# Antibody variants against the strand surface of Hfq

The binder, an antibody Fv, covered a surface of β-strands and adjoining loops on the RNA-binding protein Hfq from *Desulforudis audaxviator*. Aromatic and aliphatic side chains lay there alongside polar and charged ones. All structures and binding changes described here were predicted by computation, and none was observed experimentally.

Target sequence: MSKTQINLQDAFLNQLRKENIPVTIFLVNGFQLKGAVRGFDNFTVILESDGKQLMVYKHAISTVSPSRPVNTSATPEHRNVGQ

Starting design: VH: EVQLVQSGAEVKKPGASVKVSCKASGYDLRYSIMHWVRQAPGQGLEWIGYILVSLGEATYRRKFQGRVTMTADTSTSTVYMELSSLRSEDTAVYYCARDSDSNFALDYWGQGTLVTVSS VL: DVQVTQSPSSLSASVGDRVTITCRSSQSLNFLGLNDQLSWYLHKPGKAPQLLIYEASKRASGVPDRFSGSGSGTDFTLTISSLQPEDFATYYCQQSLIGLWTFGQGTKVEIK

In silico complex, binder last:
């Protein structure tokens, strides 16, 4: 039987994208970004900041801090992105 | 709407500690970044650090590391800054200030708390 | 760390004058082609500082249009087009490029 696990990272990022929640992204190099999540895959996050799109590698991210509550209690009835 | 209300003035002796509070209203503190800034008499504004409230994690200017601790109590919507081993040059007005959701700026400020360190 | 230096340290002006204050950064405040990470604040004794300009040129909510910010990279300017009585204050620039923020030394605008 294959294991089916909810990817908490993807659920969190998808909710940020769907609700257009502004985020602060803390980078491991000490820089920060503010913007909205527009998309993501296994390795990257697409952030819109100041009207520009940025591809940010997930391993360069220390923290994604939303500006308001994120409901991550999503259930399997939501269609999985990329699966 | 957004308000930051700080605790009252304090007088301390050298070597003591002070803990200043900053109560937030009009928004959800849990998802904010709160900065602390001070101004000594006759001096400019000096950034101390910030706390990422959701994680309780803080970043401090190097000159304050080891003497400053920032904490938050989301149940009372309050952020605290504690400064220890006080010296006379720590006499200043201390401000809390909110990091903007969308910009890298301090959009709302507390009224300030005067801390006087004298022997 | 990123340093910001203001000029002048003080100036005297009359109501109606055009006032210009400069801020120079030790390194570019433009990150990844985004808007420059520089803010301007007004501070009067006994009051909390007030945000005037963010991202070098954008006015904060409720700030009169006589205040404008300009510049990019390392050189920035705050302009007050026609000084009003309530504008006599100390002005600070502030960089937010990296997580260790810094303020300029301040520029005191005094009545002549």
């Amino acid at each position: 039987m294959s294991k089916t696990q909810i990817n908490l990272q993807d659920a969190f990022l998808n909710q940020l994208r769907k609700e257009n929640i502004p985020v602060t992204i803390f980078l491991v190099n000490g820089f920060q970004l503010k913007g909205a999540v527009r998309g993501f895959d296994n390795f990257t996050v697409i952030l819109e900041s100041d009207g520009k799109q940025l591809m940010v590698y997930k391993h360069a991210i220390s923290t994604v801090s939303p500006s308001r509550p994120v409901n991550t209690s999503a259930t399997p009835e939501h269609r999985n992105v990329g699966q | 709407e957004v308000q930051l209300v700080q605790s009252g003035a304090e007088v301390k002796k050298p070597g003591a500690s002070v803990k200043v509070s900053c109560k937030a209203s009009g928004y959800d503190l849990r998802y904010s970044i709160m900065h602390w800034v001070r101004q000594a008499p006759g001096q400019g504004l000096e950034w101390i650090g910030y706390i990422l409230v959701s994680l309780g994690e803080a970043t401090y200017r190097r000159k304050f590391q080891g003497r400053v601790t920032m904490t938050a109590d989301t149940s009372t919507s309050t952020v605290y800054m504690e400064l220890s081993s006080l010296r006379s040059e720590d006499t200043a007005v201390y401000y809390c200030a909110r990091d903007s959701d969308s910009n890298f700026a301090l959009d709302y400020w507390g009224q300030g708390t005067l801390v006087t360190v004298s022997s | 760390d990123v340093q910001v230096t203001q000029s002048p340290s003080s100036l005297s002006a009359s109501v109606g004058d055009r006032v210009t204050i400069t801020c120079r950064s030790s390194q570019s405040l433009n990150f990844l082609g985004l808007n420059d990470q520089l803010s301007w604040y007004l501070h009067k004794p006994g009051k909390a500082p007030q945000l005037l300009i963010y991202e070098a040129s954008k006015r904060a909510s409720g700030v009169p249009d006589r205040f404008s910010g300009s510049g990019s990279g390392t050189d920035f300017t705050l302009t007050i087009s026609s000084l009003q009585p309530e504008d006599f204050a100390t002005y600070y620039c502030q960089q937010s490029l990296i997580g260790l923020w810094t303020f300029g030394q301040g520029t005191k605008v005094e009545i002549k």

Residues are numbered sequentially along each chain, not by an antibody scheme. The starting design served as the first lead.

## Variant 1

Heavy-chain S102->Q accompanied light-chain F31->M and L34->N. The serine had grazed target K34, the phenylalanine had packed against target L27, F31 and L33, and the leucine against target S49, D50, K52 and L54.

The predicted result was a large regression from the current lead. No reliable pose emerged, but weakening two hydrophobic contacts in CDR-L1 together was a plausible cause.

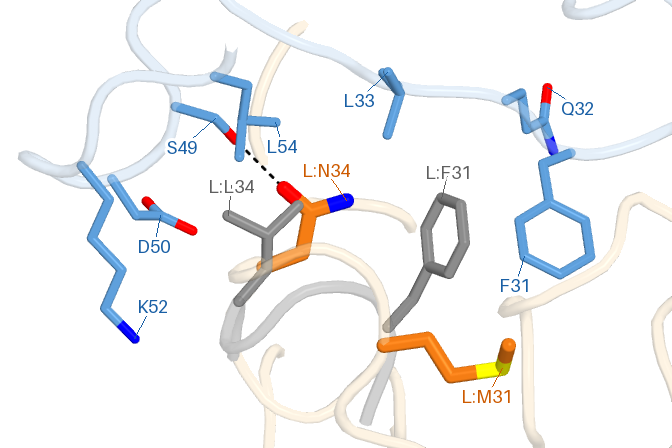
Light-chain L34->N and F31->M near target F31, L33, D50 and L54, with old side chains gray, new ones orange and target residues blue. Dashes in these pictures mark polar contacts in a single prediction; a bond that most other predictions lack is treated as absent in the text.

## Variant 2

Heavy-chain I33->S and F104->Y were combined with light-chain L97->Y. The isoleucine had rested on target T24 and F26, the phenylalanine on target Q32, L33 and K34, and the leucine on target F31.

Following these substitutions, the complex showed severely impaired predicted binding. The binder could not be placed with confidence. Serine may have left a gap, or the tyrosines may have crowded the interface.

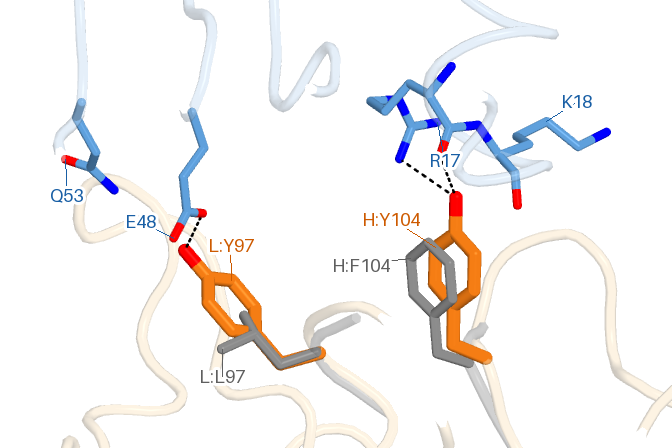
Heavy-chain F104->Y and light-chain L97->Y, with the old binder overlaid on the new pose near target R17, K18, E48 and Q53.

## Variant 3

Heavy-chain L52->I altered a contact with target F26, and light-chain L97->V one with target F31. Light-chain S96->G replaced a residue without a steady partner.

This form was predicted to perform on a par with the current lead. Isoleucine kept the packing, valine formed a backbone hydrogen bond with target Q32, and glycine brushed the same residue. Heavy-chain D101 lost target S67, so gains and losses may have cancelled.

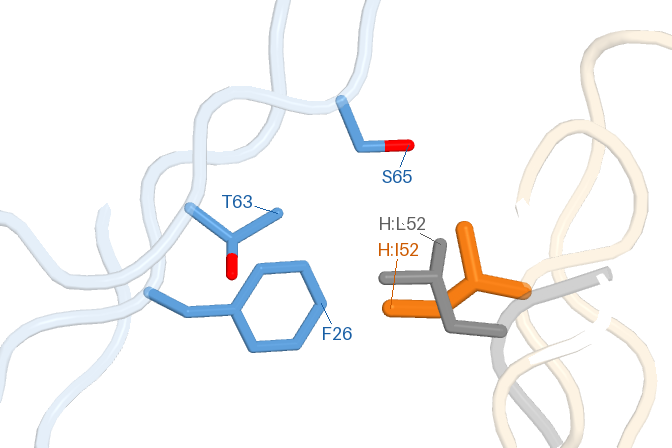
Heavy-chain L52->I beside target F26, T63 and S65.

## Variant 4

Heavy-chain R30->S replaced a residue grazing target P69. Light-chain F31->V shortened the side chain covering target L27, F31 and L33, and light-chain I98->T changed another contact with target F31.

The set made for an essentially unchanged binder in the prediction. Threonine kept its contact, valine only brushed target L33, and serine had no partner. Heavy-chain Y31 and I33 lost packing, but heavy-chain L52 and F104 reached target S65 and T24, respectively, perhaps compensating.

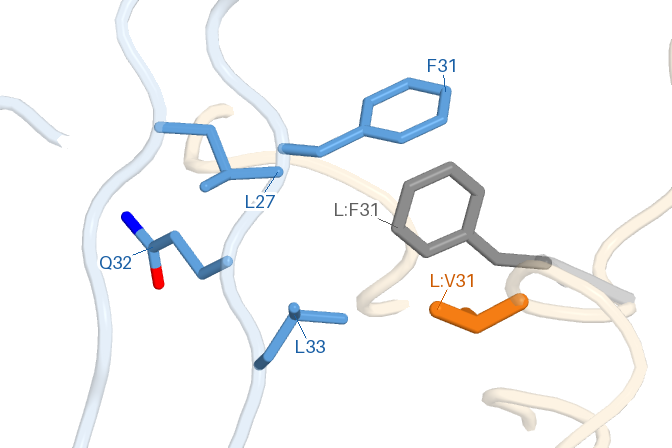
Light-chain F31->V beside target L27, F31, Q32 and L33.

## Variant 5

The heavy chain received M34->L, D99->E and N103->G. The aspartate had formed a salt bridge with target K34, which the asparagine grazed; the methionine had no steady target contact.

These substitutions were predicted to favor complex formation, and the variant became the current lead. Glutamate kept the salt bridge and also packed against target K34, while the other two positions gained no contacts. Its extra methylene may have suited the long lysine side chain, although that effect was not isolated.

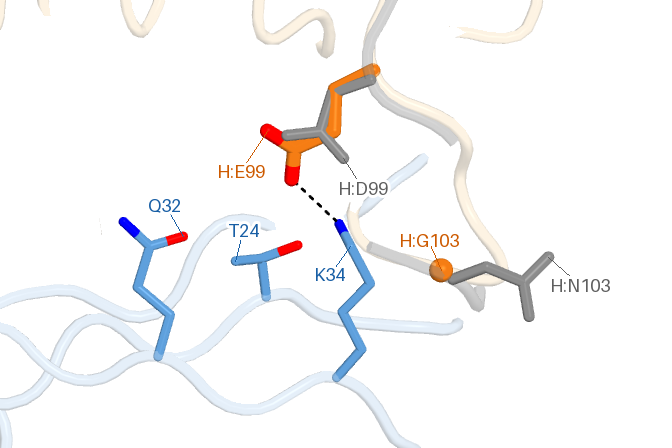
Heavy-chain D99->E and N103->G near target T24, Q32 and K34.

## Variant 6

Heavy-chain G103->N and light-chain G99->I replaced two glycines, the first in slight contact with target K34 and the second with target G30 and Q32.

The computed result was no appreciable change from the current lead. Isoleucine packed against target F26, G30 and Q32 and made a backbone hydrogen bond to that glycine. Heavy-chain Y50 lost its hydrogen bond to target Q32, possibly offsetting the gain.

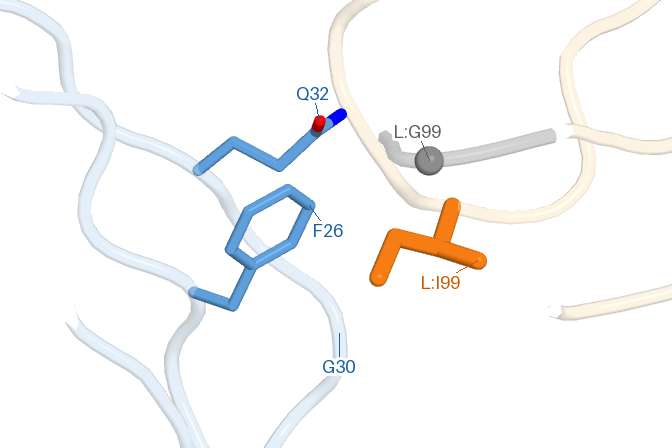
Light-chain G99->I beside target F26, G30 and Q32.

## Variant 7

Heavy-chain L34->M and E57->R changed residues without steady target contacts, while light-chain I98->T changed one resting on target F31.

Following these substitutions, modelled binding was about the same. Arginine hydrogen-bonded to target T63, threonine preserved the packing, and light-chain L34 gained a backbone hydrogen bond to target K52. The added bonds brought no evident advantage.

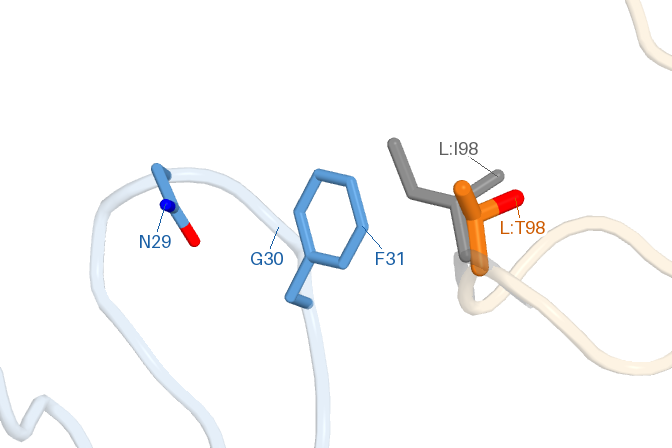
Light-chain I98->T near target N29, G30 and F31.

## Variant 8

Heavy-chain L52->I joined light-chain N35->K and L97->V. The leucines had contacted target F26 and F31, respectively, and the asparagine had met target D50 through packing and a backbone hydrogen bond.

In the prediction, this form probably performed worse than the current lead. Lysine added a salt bridge to target D50, but valine had no steady contact. Heavy-chain Y31 also lost target P66 and S67, and light-chain L34 lost target L54. Reduced packing may have outweighed the new charge pair.

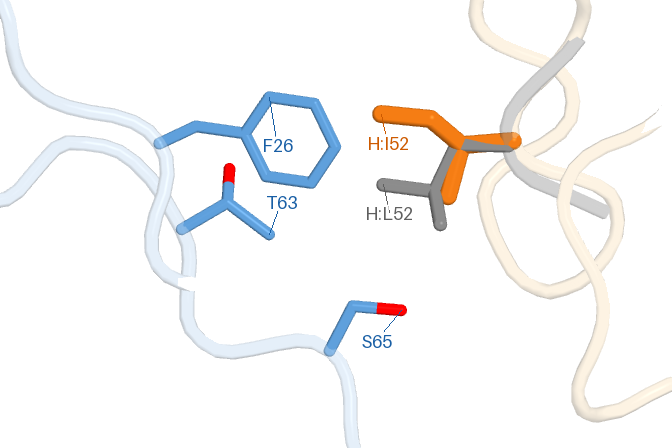
Heavy-chain L52->I near target F26, T63 and S65.

## Variant 9

Heavy-chain E57->R, at a position without a steady partner, was combined with light-chain N35->K and I98->T, where the old residues touched target D50 and F31, respectively.

The combination made for a better predicted binder and became the current lead. Arginine hydrogen-bonded to target T63, and both light-chain contacts persisted. Lysine may have eased repulsion between light-chain E55 and target D50, although it formed no salt bridge here. Each substitution had appeared earlier without a gain, so the benefit seemed to depend on context.

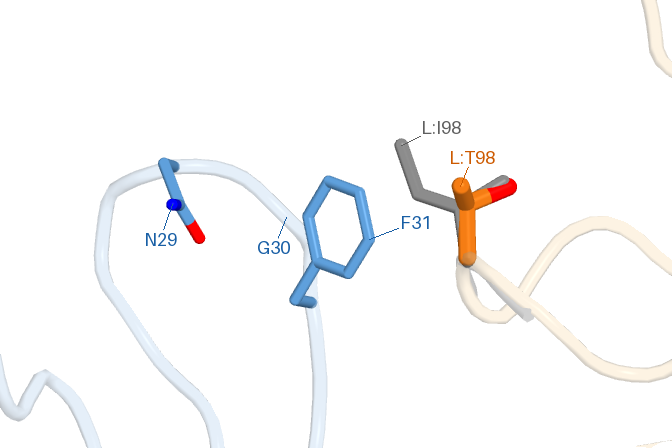
Light-chain I98->T beside target N29, G30 and F31.

## Variant 10

Heavy-chain Y31->D replaced the ring lying along target P66 through P69. Light-chain F31->L altered the contact with target L27, F31 and L33, and light-chain K35->R that with target D50.

These substitutions were predicted to strongly disfavor complex formation. No dependable pose was obtained. Removing aromatic packing from two separate patches may have been more than the interface could absorb.

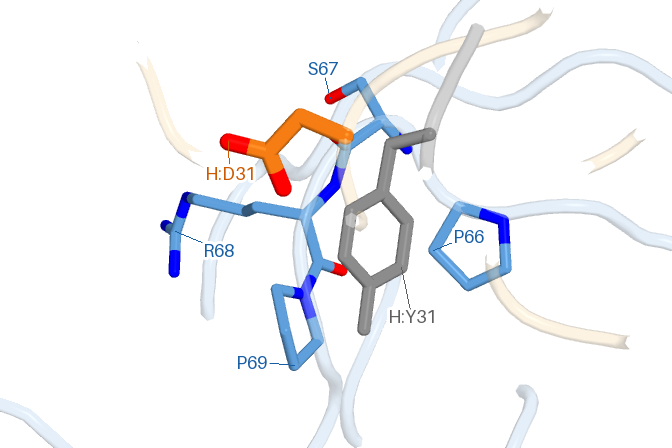
Heavy-chain Y31->D with target P66, S67, R68 and P69.

## Variant 11

Heavy-chain Y31->W and S100->W accompanied light-chain K35->T. The tyrosine had covered target P66 through P69, while the serine and lysine had made backbone hydrogen bonds to target K34 and D50, respectively.

The prediction showed no real change from the current lead. Heavy-chain W31 kept most of the packing, heavy-chain W100 retained the backbone bond, and threonine hydrogen-bonded to target D50. Each replacement apparently filled much the same role as its predecessor.

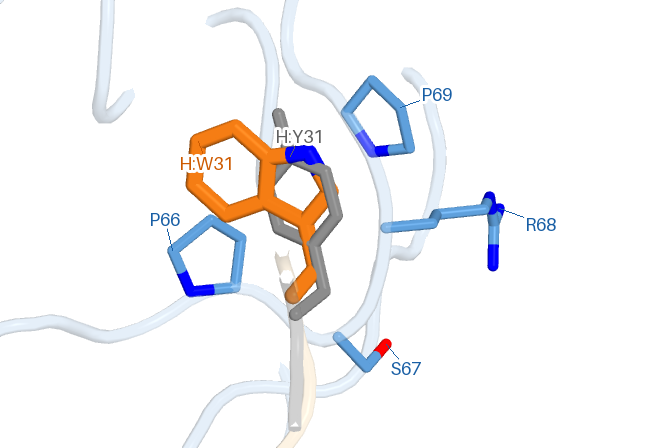
Heavy-chain Y31->W with target P66, S67, R68 and P69.

## Variant 12

Heavy-chain F104->E replaced the ring against target Q32, L33 and K34. Light-chain K35->H and L97->Y changed residues touching target D50 and F31, respectively.

Following these substitutions, computed binding was greatly impaired, and the pose was too uncertain to assign contacts. A carboxylate was probably a poor replacement for the ring, even near a lysine, although the light-chain tyrosine shared with variant 2 could also have contributed.

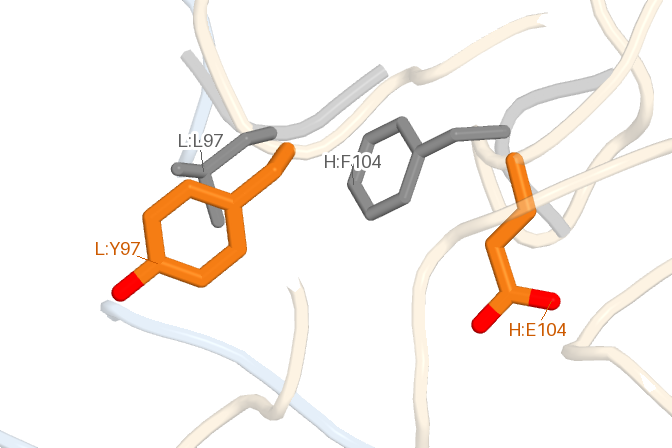
Heavy-chain F104->E and light-chain L97->Y, with the old binder superimposed on the new pose.

## Variant 13

The heavy chain received Y50->F, S54->Q and S102->E. The tyrosine had packed against target F26, and the serines had grazed target S65 and K34, respectively.

This form was predicted to perform worse than the current lead. Phenylalanine kept the packing, glutamine brushed target P66, and glutamate remained marginal to target K34 without forming a salt bridge. These small contact changes did not explain the decline.

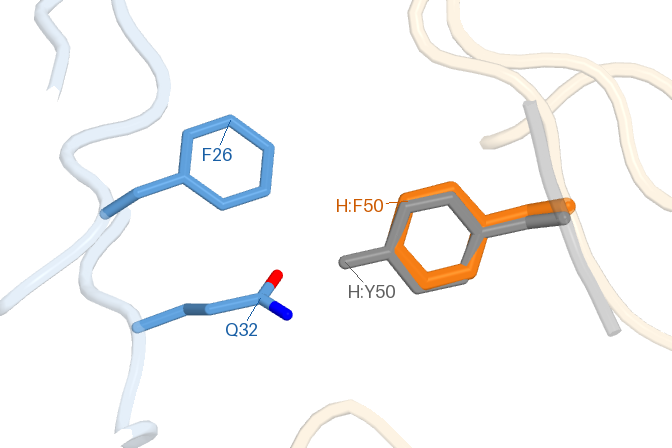
Heavy-chain Y50->F beside target F26 and Q32.

## Variant 14

Heavy-chain Y31->D, Y50->F and S102->Y changed residues that had, respectively, covered target P66 through P69, rested on target F26 and skimmed target K34.

The set made for a worse binder in the model. Aspartate lost target P66, phenylalanine kept its contact, and the new tyrosine reached target P22. The lost ring may have mattered, as may the hydroxyl of heavy-chain Y50, also absent in variant 13.

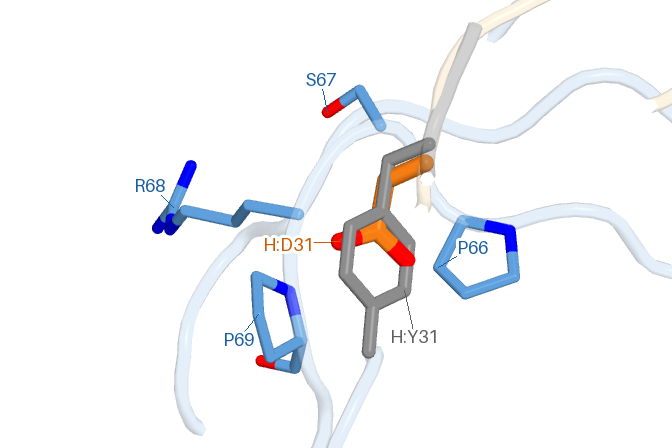
Heavy-chain Y31->D beside target P66 through P69.

## Variant 15

Heavy-chain S100->Y and G103->D both lay near target K34, which the serine had engaged through a backbone hydrogen bond and the glycine had only brushed.

The pair was predicted to disfavor complex formation markedly, and no trustworthy pose was available to explain why. Tryptophan had been tolerated at heavy-chain position 100, so bulk alone seemed an unlikely cause. Another carboxylate may have disturbed the already acidic CDR-H3.

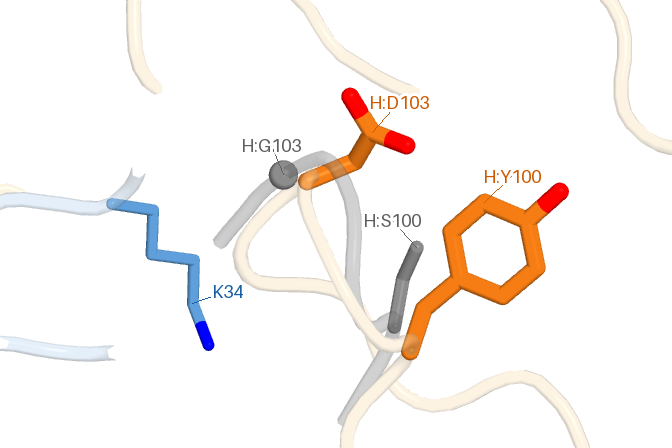
Heavy-chain S100->Y and G103->D with target K34.

## Variant 16

Heavy-chain I33->Q and F104->H accompanied light-chain G99->Q. The isoleucine had packed against target T24 and F26, and the phenylalanine against target Q32, L33 and K34; the glycine had grazed target G30 and Q32.

The modelled result was a large regression from the current lead. Heavy-chain Q33 made only glancing contacts, histidine lost target L33, and heavy-chain E99 and S100 lost packing and a hydrogen bond, respectively, at target K34. Despite a backbone bond between light-chain Q99 and target G30, the polar replacements probably loosened the central packing.

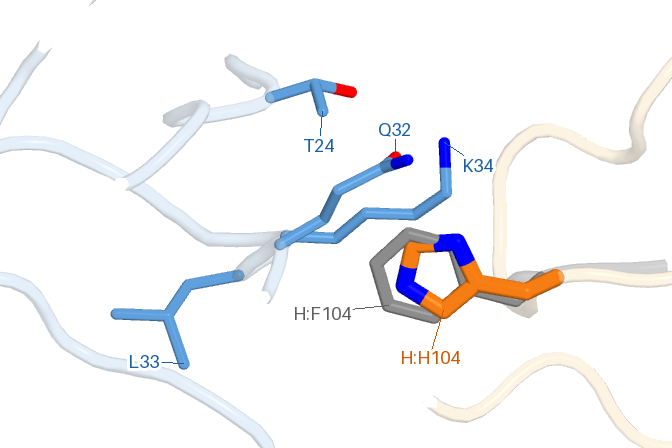
Heavy-chain F104->H beside target T24, Q32, L33 and K34.

## Variant 17

Heavy-chain L29->I changed a residue without steady target contact. Light-chain K35->S replaced a partner of target D50, and light-chain G99->Q a residue skimming target G30 and Q32.

Following these substitutions, the complex showed impaired predicted binding. Serine hydrogen-bonded to target D50 and glutamine packed against target F26 and Q32, while heavy-chain L52 lost target F26. That loss may have contributed, but the contacts gave no clear explanation.

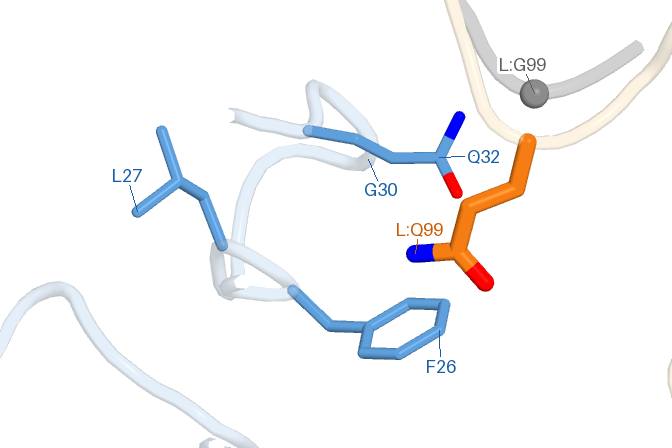
Light-chain G99->Q near target F26, L27, G30 and Q32.

## Variant 18

Heavy-chain G103->Y was paired with light-chain L97->V. The glycine had grazed target K34, and the leucine had packed against target F31.

This form was predicted to perform better than the current lead and replaced it. Both new residues touched those partners only lightly, and heavy-chain I33 lost target F26, so the contacts did not account for the gain. Tyrosine may have restrained CDR-H3, but it was never tested alone.

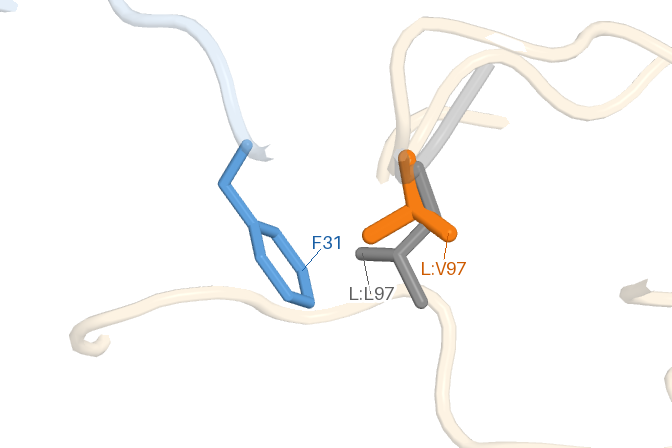
Light-chain L97->V beside target F31.

## Variant 19

Heavy-chain L52->S shortened a side chain resting on target F26, while heavy-chain F104->W enlarged the ring against target Q32, L33 and K34.

The pair was computed to strongly disfavor complex formation, and the binder had no well-defined placement. Serine may have given up useful hydrophobic contact, or the indole may have been too large for its site.

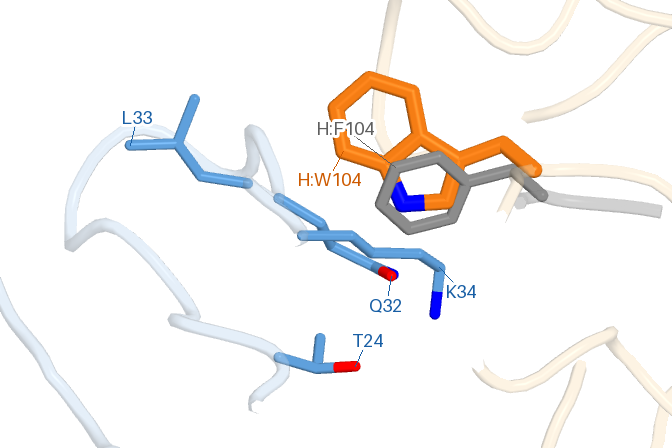
Heavy-chain F104->W with target T24, Q32, L33 and K34.

## Final design and target preferences

Variant 18 was the best design overall, with far better predicted binding than the start and a moderately confident interface. It carried heavy-chain M34->L, E57->R, D99->E and N103->Y, with light-chain N35->K, L97->V and I98->T.

Final sequence: VH: EVQLVQSGAEVKKPGASVKVSCKASGYDLRYSILHWVRQAPGQGLEWIGYILVSLGRATYRRKFQGRVTMTADTSTSTVYMELSSLRSEDTAVYYCARESDSYFALDYWGQGTLVTVSS VL: DVQVTQSPSSLSASVGDRVTITCRSSQSLNFLGLKDQLSWYLHKPGKAPQLLIYEASKRASGVPDRFSGSGSGTDFTLTISSLQPEDFATYYCQQSVTGLWTFGQGTKVEIK

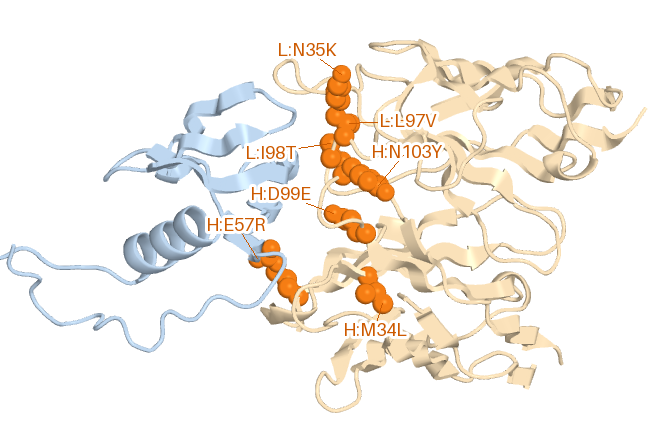
The final complex, with the target pale blue, the binder pale orange and side chains that differ from the start as orange spheres.

The predictions favored hydrophobic coverage of the strands. Heavy-chain F104 lay against target Q32 through K34, heavy-chain Y50 and L52 against target F26, and heavy-chain I33 against target T24. Light-chain F31 and L34 covered the patches around target F31 and L54, and an aromatic residue at heavy-chain position 31 suited target P66 through P69.

Around this packing, they favored complementary polar groups: heavy-chain E99 paired with target K34, heavy-chain R57 bonded to target T63, and light-chain K35 and K58 met target D50. Heavy-chain Y103 and the compact light-chain V97 and T98 were favored within their combinations.

Because substitutions always came in groups, the cautions are tentative. Every variant that replaced heavy-chain F104 or introduced light-chain Y97 was predicted to be far worse, and both with heavy-chain F50 were worse. Overall, the predictions argued against weakening several hydrophobic contacts at once or trading established packing for new polar bonds.